Student: The target is a Deinococcus protein containing the DNA-binding domain of a methylated-DNA-[protein]-cysteine S-methyltransferase. The site combines a helical surface with neighbouring loops.

The target sequence is: MRARPYPTSTYFVSTADGRLPAMSQPIAAPFRQQLLDLVARIPPGRVMTYGQLALLAGQPGAARQAGAVMHSLKDSDLPWQRVINAQGRVSTYKVGLGEVQEGLLRAEGIEFDDAGRCDLSRYQWWPDENAANIAQRLL

The starting design, a 66-residue minibinder, is: DEELVELTLNALRRIARAKGRELSEEEKEELRRDIREVIEREGPEGGVARYILRYFETLPIVRRRQ

Co-folded model of the target and the binder:
């Protein structure tokens, strides 16, 4: 059973504009700011997943929205490259973006196997024990 | 193609900054040429990631004590 990916609250594009996929919907400003704050804290050589990031930012199931925010940061100094998918793979959202992400992560010391996956048990970062405990309670 | 060049350049700029360097406009333009050559010869798949890693491995750290 898949949880709903996002809240029903403010800033979402109405269903009247339903010609577009859900990921074109506006992202709530408090959620976006929480994502930016979390991303800025990820140490070099460590990663978070989009689902993990969304959960810790207060919106479990909003992994696609977290991904859209990360892609919007591609021209910034924020370490957007440190957020990957739940399979340990770089983004496939746009041709070339995953290559840049992989290059940055490899420069940080992250190893990728022949399938293009990194070992999340080794590299996945939790801000602290309280964050991991909160994740258990929400999931 | 030019979007990928700029994305790659921004990654290199961030690497340089982490090593204590701020890239000049001339250095950025030289890197753009290098990136374009990598993409043309090796394609975007694999070539860009290898170039970024090589850049990290070969760029010296600027020592503030000196």
């Amino acid at each position: 059973m898949r949880a709903r990916p996002y809240p029903t609250s403010t800033y979402f594009v109405s269903t009247a504009d339903g010609r577009l996929p859900a990921m074109s919907q506006p992202i709530a400003a408090p959620f976006r700011q929480q994502l930016l704050d979390l991303v800025a804290r990820i140490p070099p050589g460590r990663v978070m997943t989009y689902g993990q990031l969304a959960l810790l930012a207060g919106q479990p199931g909003a992994a696609r929205q977290a991904g859209a925010v990360m892609h919007s940061l591609k021209d910034s100094d924020l370490p957007w490259q440190r957020v990957i998918n739940a399979q340990g793979r770089v983004s496939t959202y746009k041709v070339g973006l995953g290559e840049v992400q992989e290059g940055l992560l490899r420069a940080e010391g992250i190893e990728f196997d022949d399938a293009g996956r990194c070992d999340l048990s080794r590299y996945q970062w939790w801000p602290d024990e309280n964050a991991a405990n909160i994740a258990q309670r929400l999931l | 193609d030019e979007e990928l060049v700029e994305l790659t350049l921004n990654a290199l700029r961030r690497i340089a900054r982490a090593k204590g360097r701020e890239l000049s406009e001339e250095e950025k333009e030289e890197l753009r040429r290098d990136i374009r050559e990598v993409i043309e010869r090796e394609g975007p798949e694999g070539g860009v990631a290898r170039y970024i890693l090589r850049y990290f491995e070969t760029l010296p750290i600027v020592r503030r004590r000196q």

Tutor: However plausible, the structures and binding effects here are all computed, not measured.

Student: In the binder's first helix, R14 rests against target D77 and hydrogen-bonds to Q81. What happens to affinity with R14V?

Tutor: Predicted affinity falls sharply, and no reliable bound arrangement emerges. Valine probably fails because it has neither arginine's reach nor its hydrogen-bond donors.

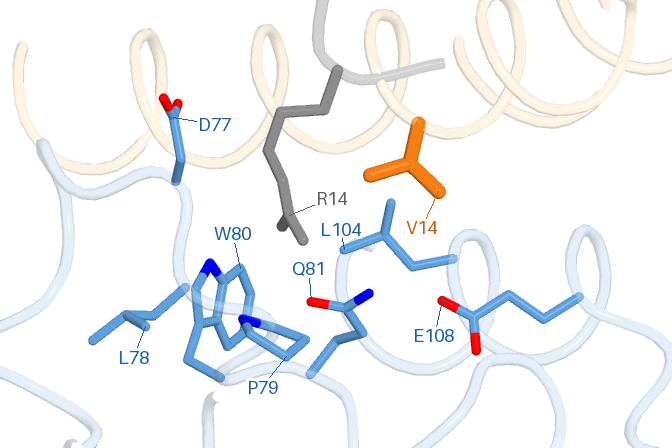
R14V is shown with the old side chain gray, the new one orange and target residues, including D77, Q81 and L104, blue. The close-ups each come from a single predicted structure, whose polar contacts are dashed; a bond that most other predictions lack is treated as absent in the text.

Student: Should R14Y, with a larger side chain in that spot, be considered a gain-of-binding variant?

Tutor: No, it is predicted to lose much of its binding, again without a dependable pose. Size and a hydroxyl apparently cannot replace arginine's flexible, positively charged side chain.

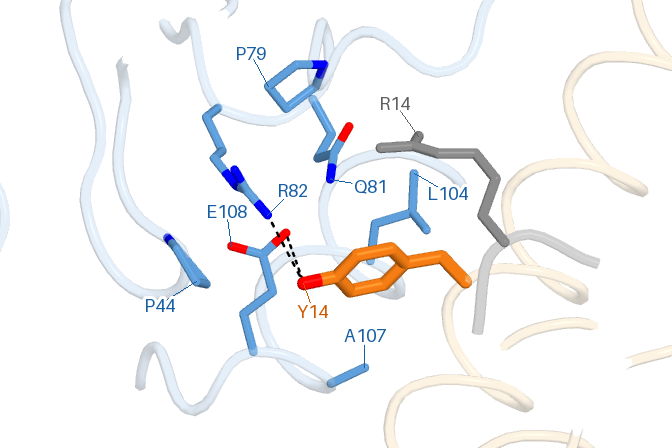
R14Y is shown near target P79, Q81, R82 and L104.

Student: In the binder's third helix, A49 touches target E99 and E102. Does A49E make it stick better?

Tutor: No, modelled binding is worse. Glutamate forms a salt bridge with target R106 but sits close to the negative E102, and binder G46 and V48 lose their contacts with E99. Those costs may outweigh the bridge.

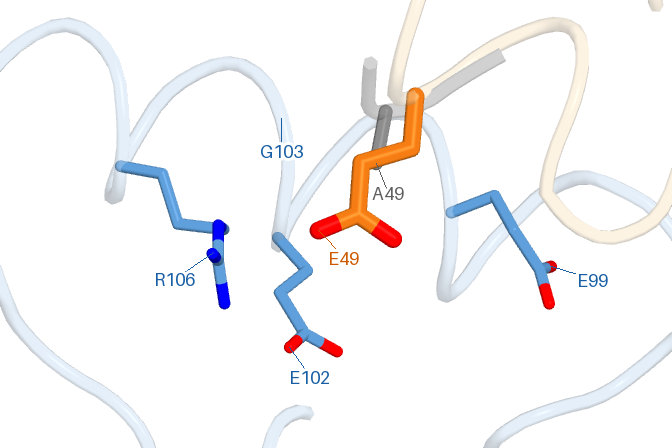
A49E is shown with target E99, E102, G103 and R106.

Student: Binder R13 forms a salt bridge with target D77. What does R13T do to affinity?

Tutor: Computed affinity drops steeply. Threonine makes no lasting contact, the binder shifts, and its R14 no longer rests on D77. The bridge likely helps position the first helix.

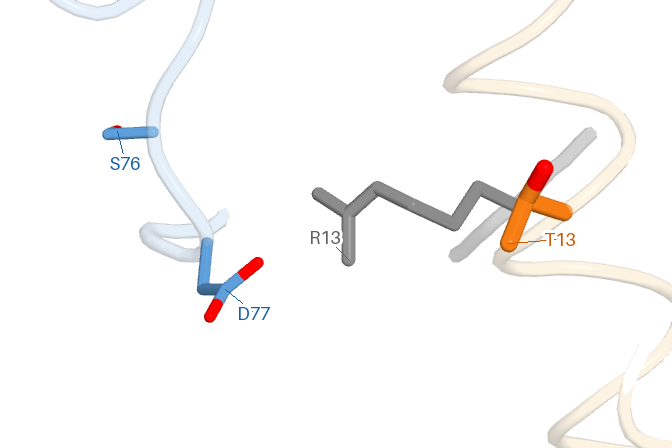
R13T is shown beside target S76 and D77.

Student: Binder V48 nestles against target E99 and V100. Is V48Y a gain?

Tutor: No, a large loss is predicted, and the binder cannot be placed with confidence. The ring is probably too big for the space valine fills.

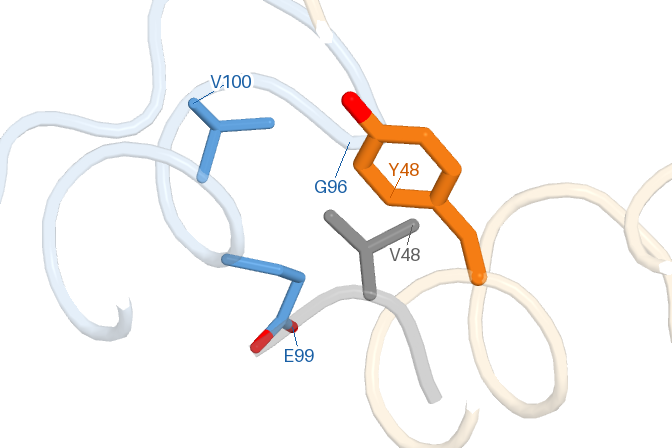
V48Y is shown with target G96, E99 and V100.

Student: Back at binder A49, against target E99 and E102, does A49L improve binding?

Tutor: Yes, predicted binding improves, making this variant the incumbent, the design that further changes build on. Leucine keeps both contacts and adds a backbone hydrogen bond with E99. Binder I15 also gains contact with target A107, and binder E45 with target V95. Leucine may fit more snugly against the glutamates' carbon stems without adding charge.

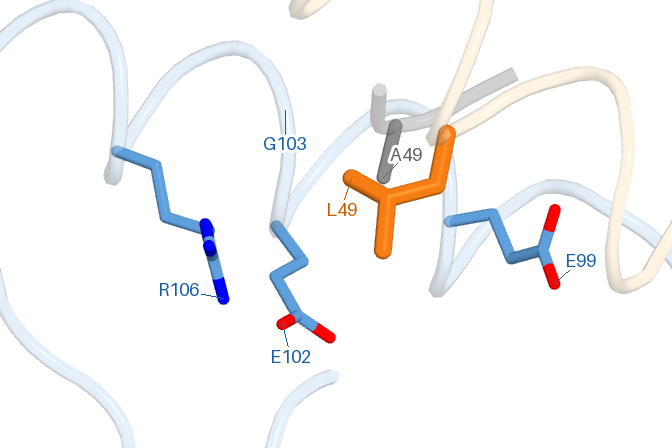
A49L is shown with target E99, E102, G103 and R106.

Student: Binder L12 makes no consistent contact with the target. What happens with L12A?

Tutor: Predicted affinity falls. Alanine makes none either, so contacts do not explain it. Leucine may support the binder's own fold.

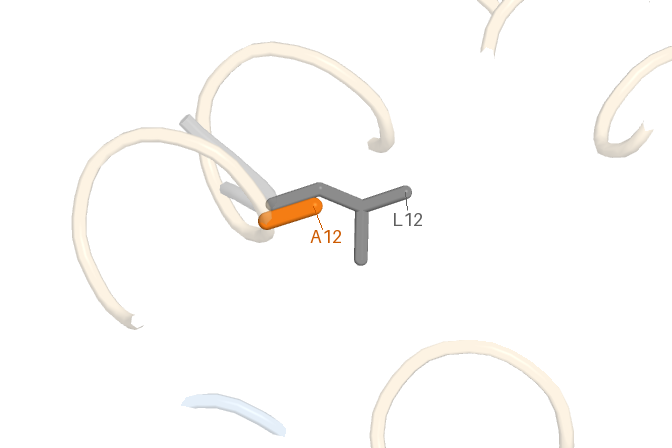
L12A is shown with no target residue close enough to draw.

Student: Binder G46 has a backbone hydrogen bond to target E99. Does G46E count as a gain?

Tutor: Yes, it gains binding in the prediction and joins A49L in the incumbent. Yet E46 has no stable target contact, and binder E45 now lies near the like-charged E99, so the contacts offer no explanation. Replacing flexible glycine might steady the third helix.

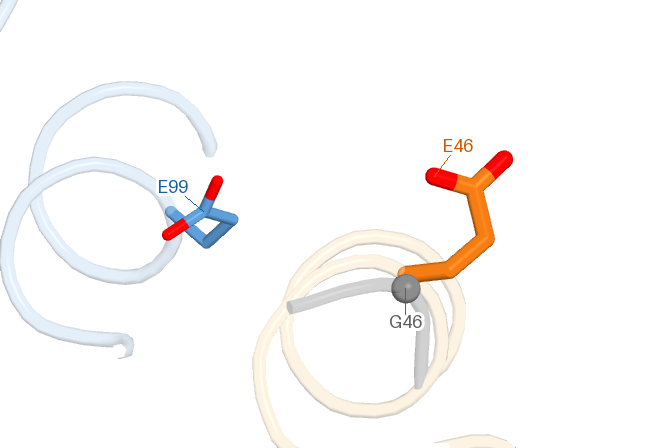
G46E is shown near target E99.

Student: Binder L4 lies against target G96. Does L4Y tighten binding?

Tutor: No, expected binding is far worse, with no trustworthy pose. Glycine lets a neighbour approach the target's backbone closely, and tyrosine may be too bulky for that fit.

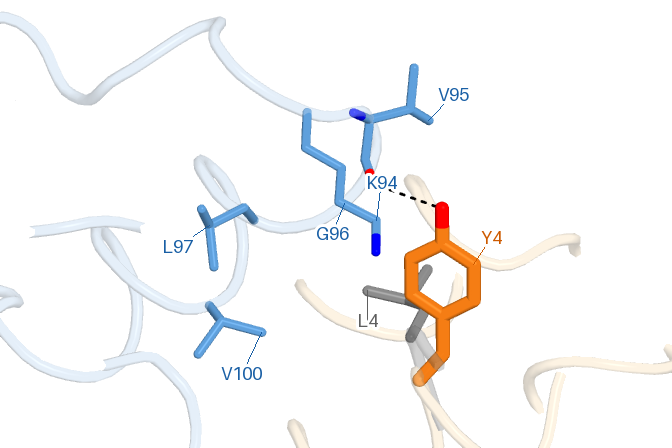
L4Y is shown with target K94, V95, G96, L97 and V100.

Student: What happens to affinity when V48G removes the binder side chain touching target E99 and V100?

Tutor: Modelled affinity falls a long way. Glycine holds no contact, and the interface rearranges: binder E3 and R14 lose packing against target K94 and D77 respectively, while binder R54 meets the like-charged target R106. Together with V48Y, this suggests the position needs filling, but compactly.

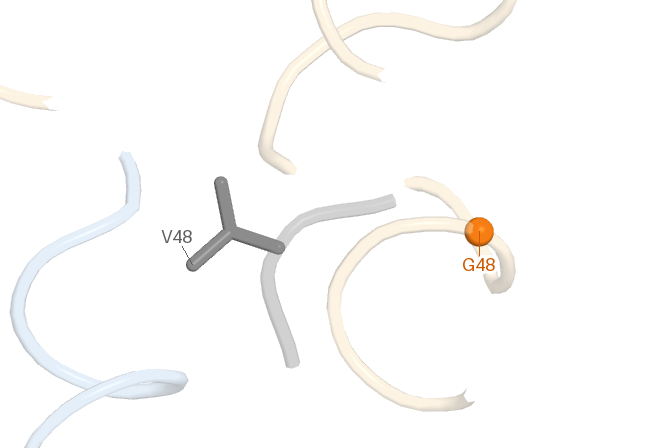
V48G is shown with the old binder laid onto the new pose and no target residue near enough to draw.

Student: Binder F56 leans on target A107. Should F56N be considered a gain?

Tutor: Yes, it is predicted to gain binding, so the incumbent now carries A49L, G46E and F56N. Asparagine still touches A107, while binder E3 loses its packing against target K94. No new contact accounts for the gain, though a small polar residue may suit this edge of the interface better than a large oily ring.

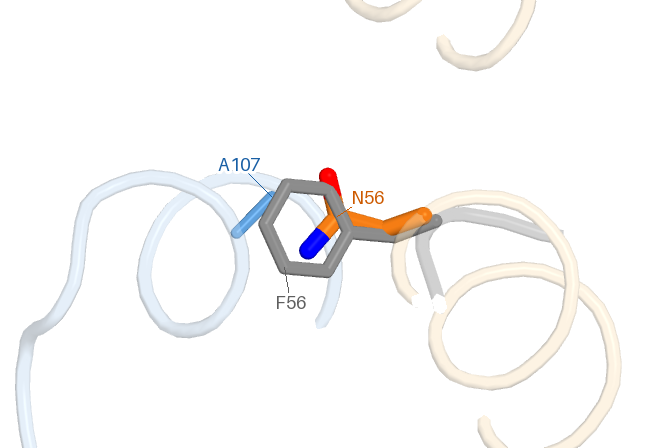
F56N is shown beside target A107.

Student: Binder N10 hydrogen-bonds to the backbone of target S76. Does N10D make it stick better?

Tutor: No, predicted binding stays roughly where it was, and the incumbent keeps N10. Aspartate only grazes target K74. Binder R14 trades its hydrogen bond with target Q81 for one to the S76 backbone. Binder D1 gains a salt bridge to target K94, while binder E3 loses one to K74. These exchanges may cancel out.

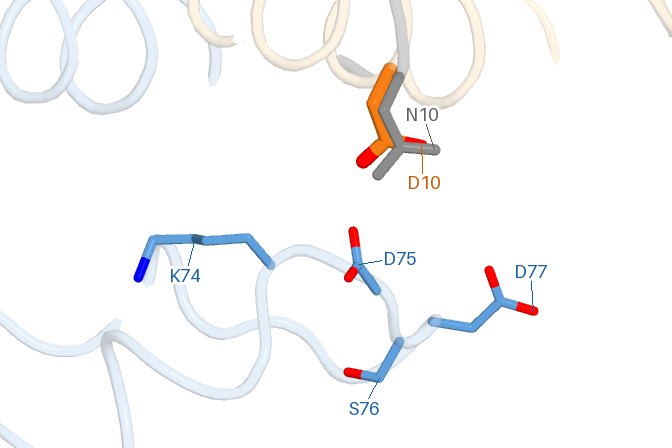
N10D is shown with target K74, D75, S76 and D77.

Student: Binder L53 rests along target R106. How does affinity respond to L53F?

Tutor: It falls in the prediction. Phenylalanine keeps no steady hold on the target, perhaps because its rigid ring cannot settle against the arginine as leucine does.

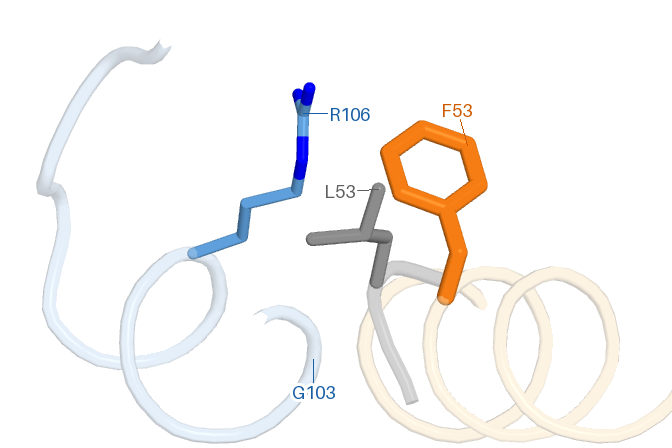
L53F is shown with target G103 and R106.

Student: Binder A11 sits against target L104. Is A11V a gain-of-binding variant?

Tutor: No, the computed loss is large. Valine touches target V100 as well as L104, and binder L7 reaches target W80, but more contacts need not mean a better fit. The extra bulk may disturb a closely seated helix.

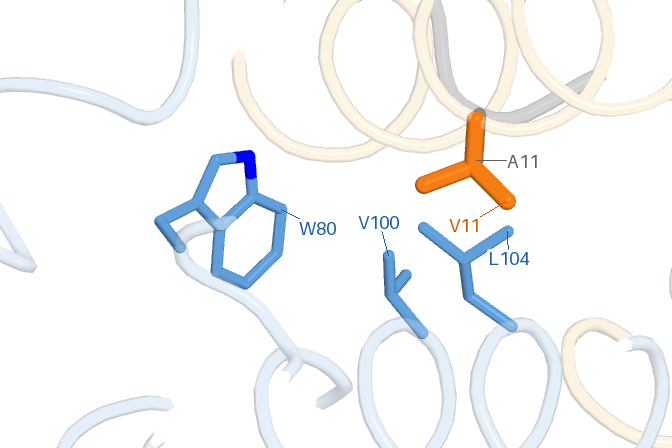
A11V is shown with target W80, V100 and L104.

Student: Binder L49 covers target E99 and E102. Does L49F bind better?

Tutor: No, modelled binding is worse, although the ring keeps both contacts and extends to target R106. Its flat shape may match this surface less well than leucine's.

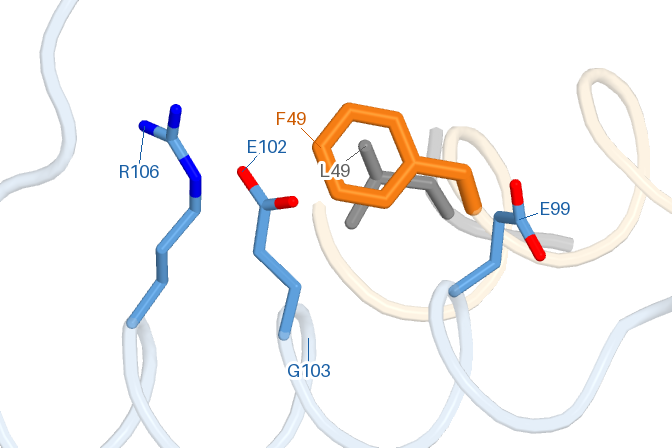
L49F is shown with target E99, E102, G103 and R106.

Student: Binder E45 touches target V95 and E99, close to the latter's negative charge. What happens to affinity with E45T?

Tutor: Predicted affinity holds steady, so E45 stays. Threonine still touches E99 and removes the charge conflict, but gives up V95, plausibly an even trade.

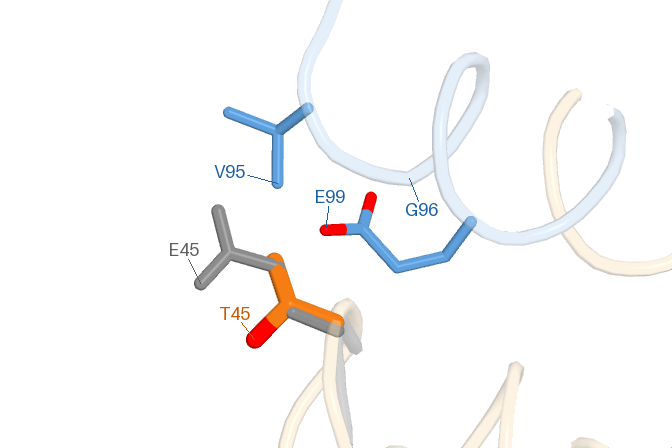
E45T is shown with target V95, G96 and E99.

Student: Should L49Y, replacing the binder leucine over target E99 and E102, count as a gain?

Tutor: No, it is predicted to lose heavily. Tyrosine retains both contacts and hydrogen-bonds to target E102 and R106, so the contacts alone do not explain the loss. As with phenylalanine, the ring may fit poorly, and the new bonds may not repay the cost of stripping water from polar groups.

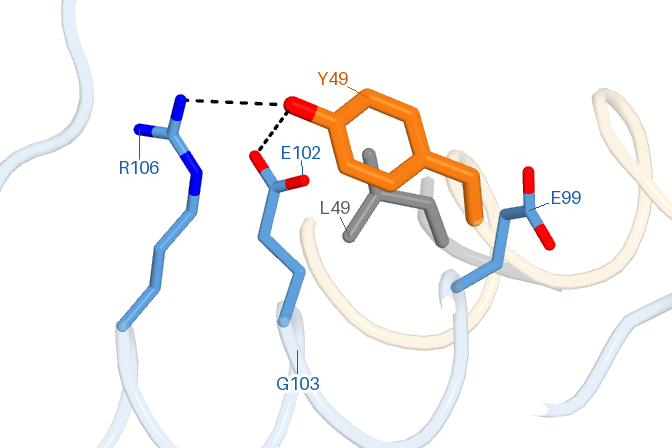
L49Y is shown with target E99, E102, G103 and R106.

Student: Does L53M, where the binder's leucine meets target R106, improve binding?

Tutor: No, expected binding is about the same, and the incumbent keeps leucine. Methionine preserves the R106 contact, suggesting that a flexible nonpolar chain can adapt where phenylalanine cannot.

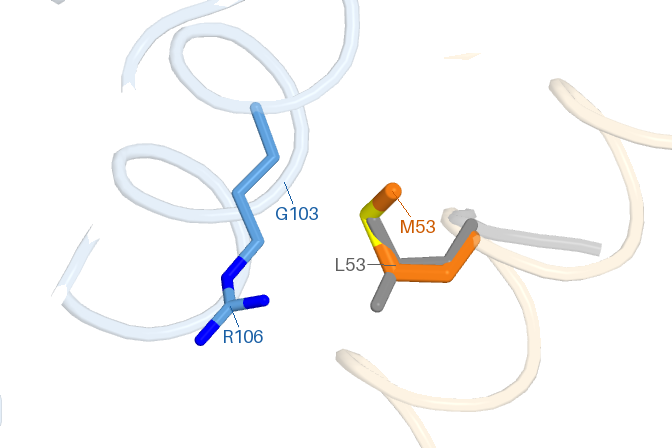
L53M is shown with target G103 and R106.

Student: What happens to affinity when A11L enlarges the binder alanine facing target L104?

Tutor: Predicted affinity falls sharply, and no convincing complex forms. With valine also faring badly, there seems to be room for little more than a methyl group.

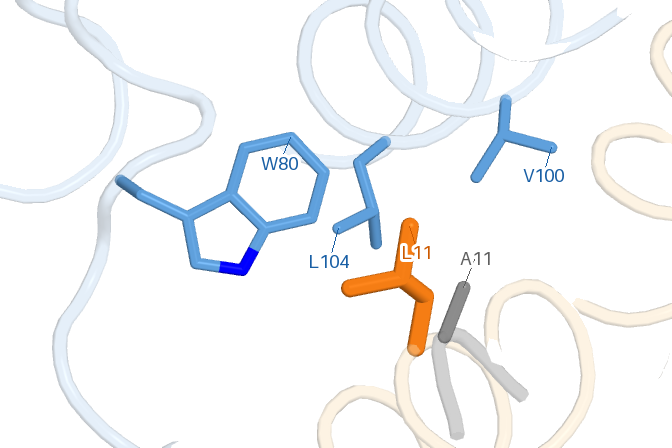
A11L is shown with target W80, V100 and L104.

Student: Which design is best overall?

Tutor: The incumbent with A49L, G46E and F56N. It is predicted to bind far better than the starting design, with a confidently modelled interface.

Its sequence is: DEELVELTLNALRRIARAKGRELSEEEKEELRRDIREVIEREGPEEGVLRYILRYNETLPIVRRRQ

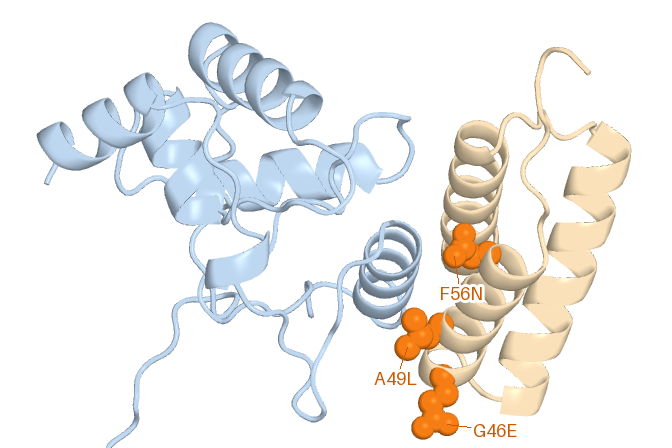
The final complex is shown with the target pale blue, the binder pale orange and the side chains from A49L, G46E and F56N as orange spheres.

Student: What does this target want from a binder?

Tutor: On the binder's first helix, the predictions favor arginines at 13 and 14, which engage target D77 and, for R14, Q81. They also favor a tiny A11 against target L104, leucine at 4 against target G96, and keeping L12 despite its lack of steady target contact.

On the third helix, they favor nonpolar side chains of moderate size: valine at 48 against target E99 and V100, leucine at 49 over target E99 and E102, and leucine or methionine at 53 along target R106. Glutamate is preferred to glycine at binder position 46, and asparagine to phenylalanine at 56, while positions 10 and 45 each tolerate the one alternative tried.

The predictions argue against replacing the binder's R13 or R14, enlarging A11, emptying position 48, putting negative charge at 49, or placing aromatic rings at 4, 48, 49 or 53, even where a change adds contacts.